Nanobody design against a Caballeronia two-component transcriptional regulator

Target sequence, possibly a single domain of the regulator: MAIVLVVDDEPAISSSLSFLLHDVGHEVLTASNGAEALELAEQRNPAVVVSDWLMPVMGGAELRRAFARNSVLCSVPFIFMSGTAHSGETQGTAFLQKPFDVAELLEALAECLRNRAHADPYPR

Starting nanobody: QVQLVESGGGLVQAGGSLRLSCAASGAVDSLTIYTWFRQAPGKEREFVAAVLWDRPSTTYLPSVKGRFTISRDNAKNTVYLQMSSLKPEDTAVYYCGGVSFRGSPDSPIYVYWGQGTQVTVSS

The site comprises a helical stretch of the target from P11 to D23 and a neighboring patch that includes M81 and K98 to V102. The nanobody's CDR2 initially covers target F19 and D23, its CDR3 lies across the nonpolar I13, L17, L20 and F100, and its framework meets P11, A12 and S15. Numbering is sequential along each chain, with no antibody scheme applied. All structures and binding outcomes here are computed, not measured. Each round mutates the parent, the best nanobody so far.

Introducing T59→E and S104→T is predicted to raise binding. In CDR2, E59 rests against target F19 as threonine did. In CDR3, T104 only grazes target K98, to which the serine's backbone was hydrogen-bonded. These contacts do not explain the gain. Both mutations carry forward.

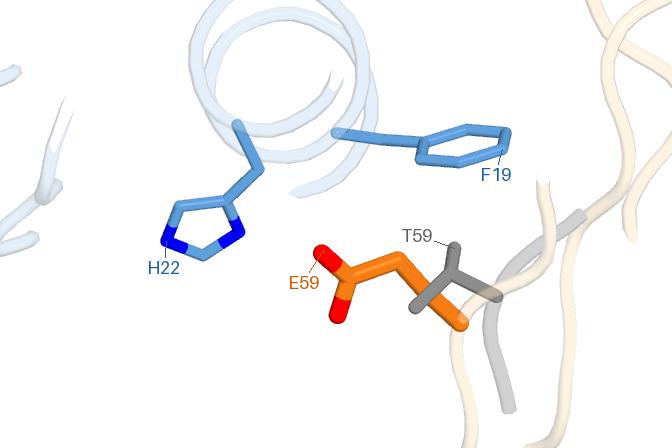
T59→E beside target F19 and H22, with the old side chain gray, the new one orange and target residues blue. Here and below, any dashes link polar atoms that lie close in one sampled model; the description keeps to bonds found in a majority of the models.

For the F101→V and Y110→P variant, predicted affinity rises. Both sites are in CDR3. F101 lay against target L17, L20 and V102, whereas valine keeps only V102 and adds a backbone hydrogen bond to it. Binder G103 also pairs with the backbone of target F100, and I33 reaches target L20. The smaller side chain may let the loop settle closer, although position 110, without steady contact in either form, could contribute by stiffening it. Both mutations are kept.

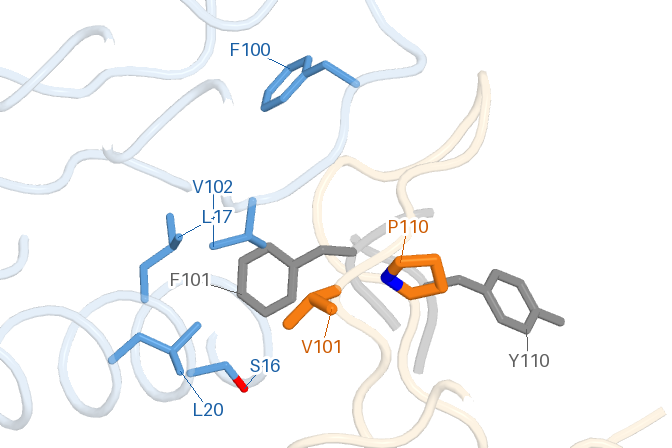
F101→V and Y110→P with target S16, L17, L20, F100 and V102.

Against the parent, E59→P with S107→G loses heavily on predicted binding. No reliable complex emerges. In this parent, E59 touches target F19 and hydrogen-bonds to H22, while S107 in CDR3 only brushes target I13. Proline cannot make that bond and may distort the strand, and glycine may loosen CDR3.

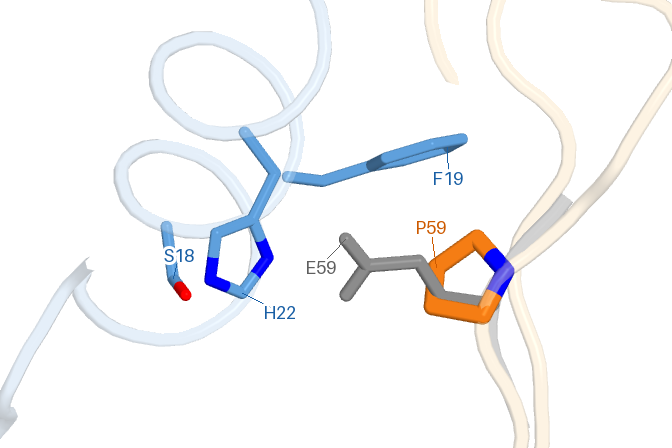
E59→P, laid onto the parent's pose, with target S18, F19 and H22.

Combining P105→Q with S107→G is predicted to impair binding severely. Binder P105 sat against target P99, but neither new residue holds a steady contact. Nearby, binder P108 loses target I13 and M81, and I109 loses S16, suggesting that a more flexible CDR3 fits less well.

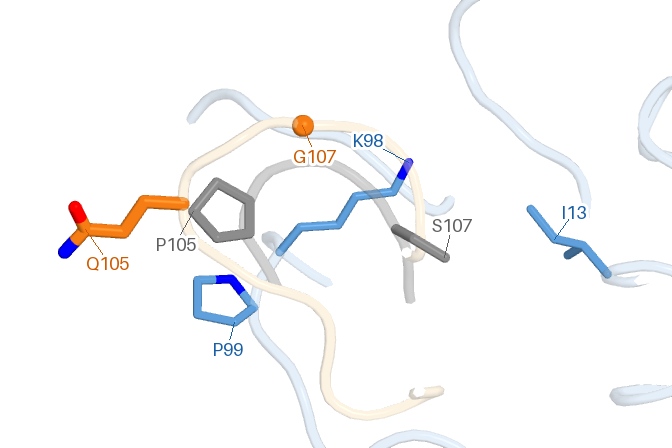
P105→Q and S107→G with target I13, K98 and P99.

Compared with the parent, the binder carrying L52→F and S107→G shows a large loss of predicted affinity. The ring in CDR2 adds target L20 to leucine's contacts with F19 and D23, and the G107 backbone bonds to target K98. However, the pose shifts, and binder V101 loses both its packing and its backbone bond with target V102. The new contacts apparently fail to compensate.

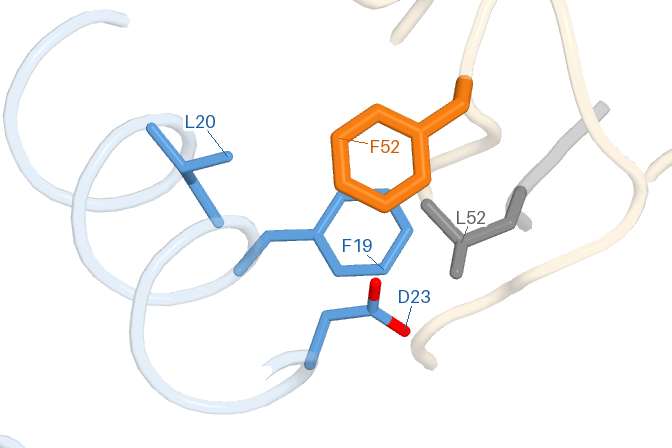
L52→F with target F19, L20 and D23.

The E59→T and T104→S variant is expected to bind far more weakly than the parent. Restoring these starting residues leaves the model without a dependable pose. T104 only skims target K98 and P99, so the shorter threonine at 59 failing to reach target H22 is a plausible, unisolated cause.

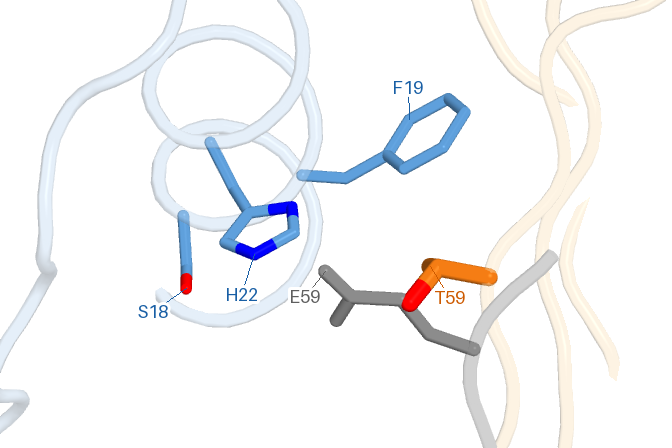
E59→T with target S18, F19 and H22.

Introducing S57→P and V101→L is predicted to lower binding sharply. The placement becomes uncertain. Proline removes the CDR2 hydroxyl that bonds to target D23 beside F19, and leucine may crowd the backbone pairing with target V102.

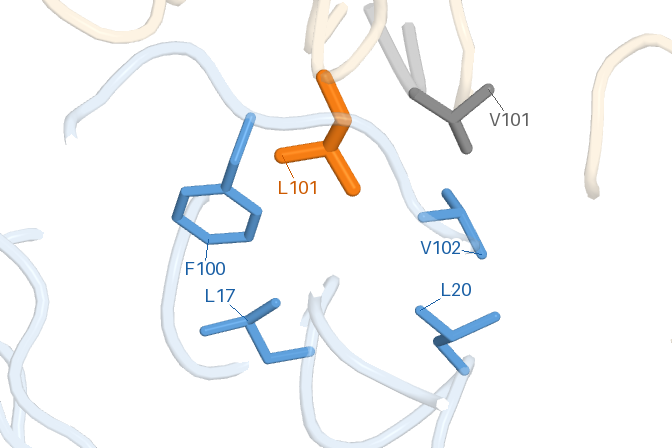
V101→L with target L17, L20, F100 and V102.

For the T32→V and L52→I variant, modelled affinity falls steeply. Position 32 in CDR1 still just grazes target L20, isoleucine keeps leucine's contacts with target F19 and D23, and binder V99 gains target S16. The contacts offer no explanation for the drop.

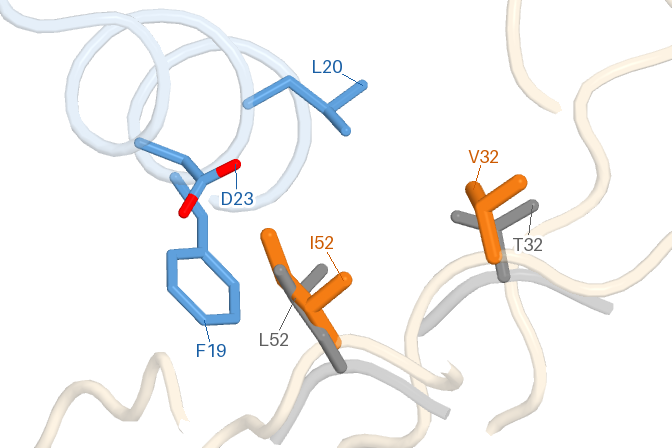
L52→I and T32→V with target F19, L20 and D23.

Against the parent, L52→Y with T58→W loses on computed binding by a wide margin. The model finds no convincing arrangement. L52 lay against target F19 and D23, with T58 at the edge of F19, and two large aromatics may overfill this part of CDR2.

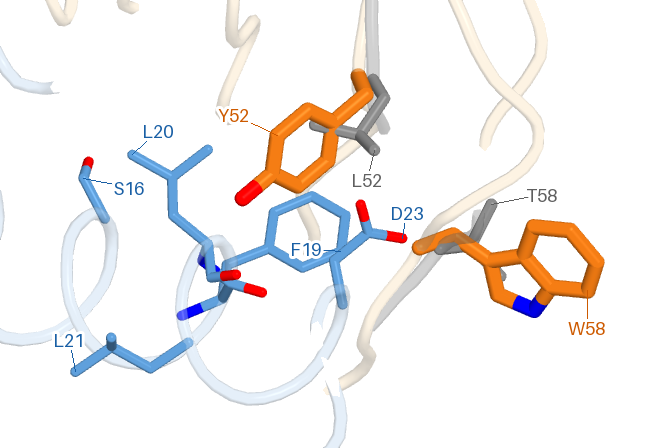
L52→Y and T58→W, laid onto the parent's pose, with target S16, F19, L20, L21 and D23.

Pairing W53→R with P105→Q is predicted to improve binding. Position 53 in CDR2 has no steady contact before or after. Q105 trades proline's packing on target P99 for a hydrogen bond to the backbone of target G83, and the binder's G103 backbone gains one to target D101, while L52 loses D23. The added bonds may explain the gain, and S107→G now looks the likelier culprit in the earlier P105→Q pair, though R53 could matter too. Both mutations join the parent.

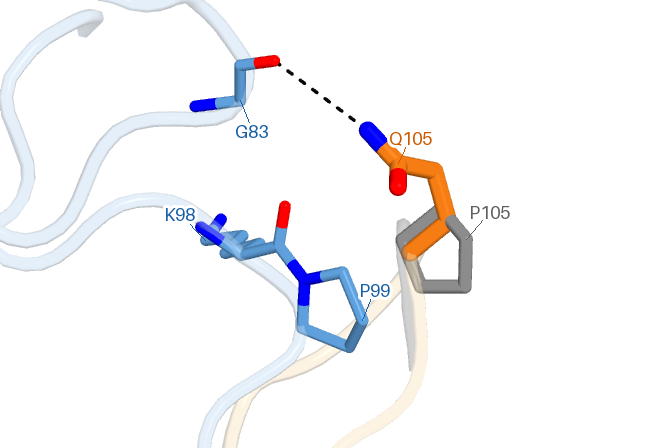
P105→Q with target G83, K98 and P99.

Compared with this parent, the binder carrying L52→T and R55→L shows a large loss of computed affinity. No trustworthy pose remains. Threonine offers target F19 less nonpolar surface, and leucine cannot replace the salt bridge from R55 to target D23.

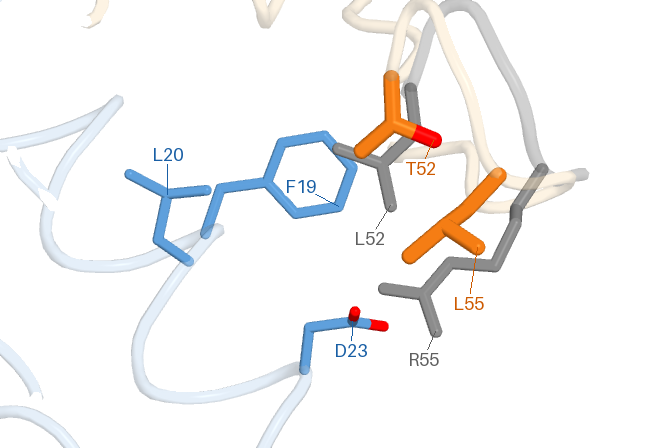
L52→T and R55→L with target F19, L20 and D23.

The S57→N and T104→Y variant is expected to bind much more weakly. Its docking is unresolved. Asparagine can hydrogen-bond but may be too long for serine's place between target F19 and D23, while tyrosine adds bulk where threonine only skimmed target K98 and P99.

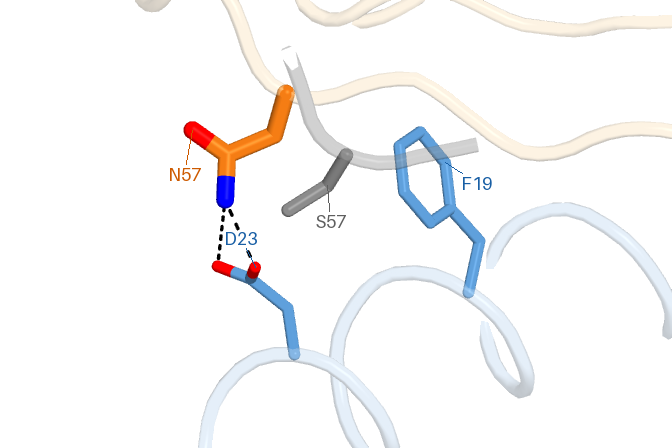
S57→N with target F19 and D23.

Introducing T58→R and T104→D is predicted to lower binding greatly. Both positions stay peripheral, near target F19 and K98 respectively. Binder L52 and V101 gain target L20, but the backbone bonds from binder V101 and G103 to target V102, F100 and D101 all disappear. Aspartate may unsettle the loop near the acidic target D101.

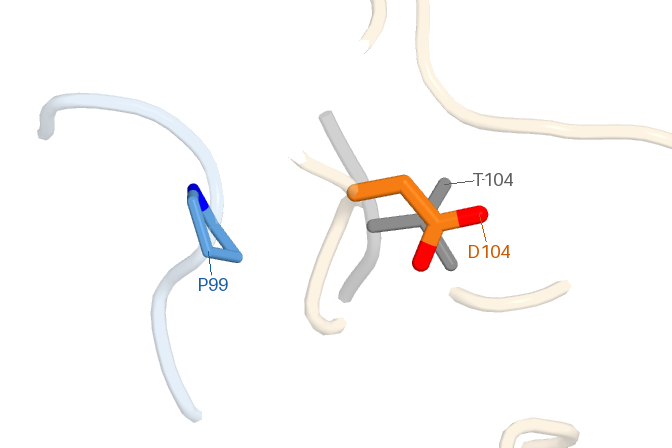
T104→D with target P99.

For the R102→I and S107→N variant, predicted affinity falls substantially. Binder R102 lay against target D101, whereas isoleucine packs and pairs backbones with target F100. N107 loses serine's light touch on target I13. The bonds from binder V101 to target V102 and from G103 to target D101 vanish, suggesting that CDR3 slips out of alignment.

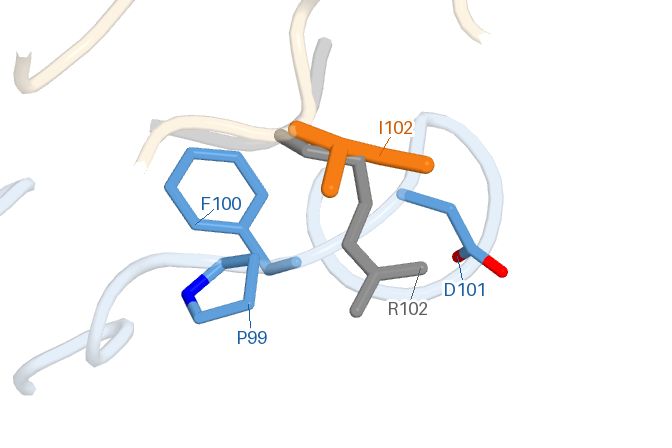
R102→I, with the parent laid onto the new pose, beside target P99, F100 and D101.

Against the parent, A50→I with S57→I loses badly on modelled binding. The complex cannot be placed with confidence. Both small CDR2 residues touched target F19, so branched replacements may crowd its ring, and isoleucine also forfeits the S57 bond to target D23.

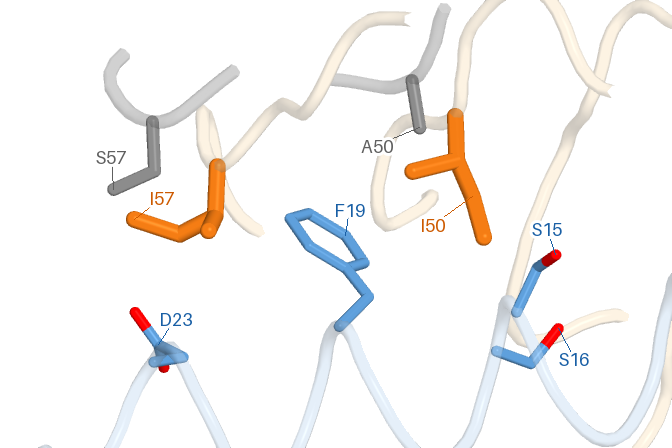
S57→I and A50→I with target S15, S16, F19 and D23.

The best design carries W53→R, T59→E, F101→V, S104→T, P105→Q and Y110→P. It is predicted to bind far better than the start, with a confidently modelled interface.

Final nanobody: QVQLVESGGGLVQAGGSLRLSCAASGAVDSLTIYTWFRQAPGKEREFVAAVLRDRPSTEYLPSVKGRFTISRDNAKNTVYLQMSSLKPEDTAVYYCGGVSVRGTQDSPIPVYWGQGTQVTVSS

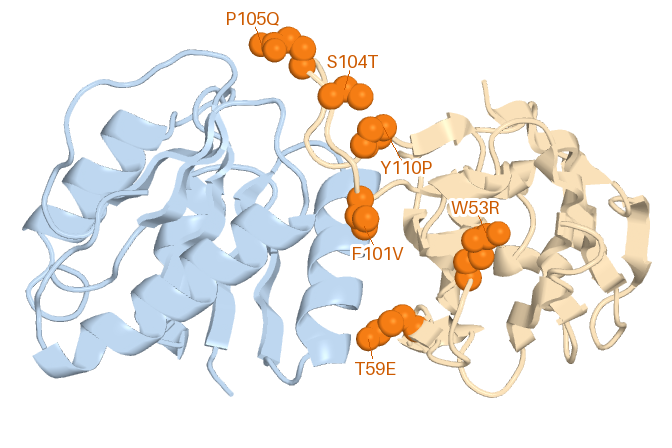
The final complex, with the target pale blue, the binder pale orange and side chains that differ from the start as orange spheres.

The predictions favor a binder that surrounds target F19 with small or moderate side chains, here I33, A50, L52 and S57. Beside these, they favor a positive R55 and the S57 hydroxyl for target D23, and the long, polar E59 for target H22. In CDR3, they favor a compact V101 and G103 pairing with the target's F100 to V102 stretch, R102 beside target D101, and Q105 reaching target G83. Nonpolar P108 and I109 cover target I13, M81 and L17, while F37, V111 and W113 enclose target A12.

The predictions disfavor added bulk or proline around target F19, replacing binder L52 or S107, and trading CDR3 backbone bonds for extra packing. Because every mutation comes with a partner, these preferences for individual positions remain inferences.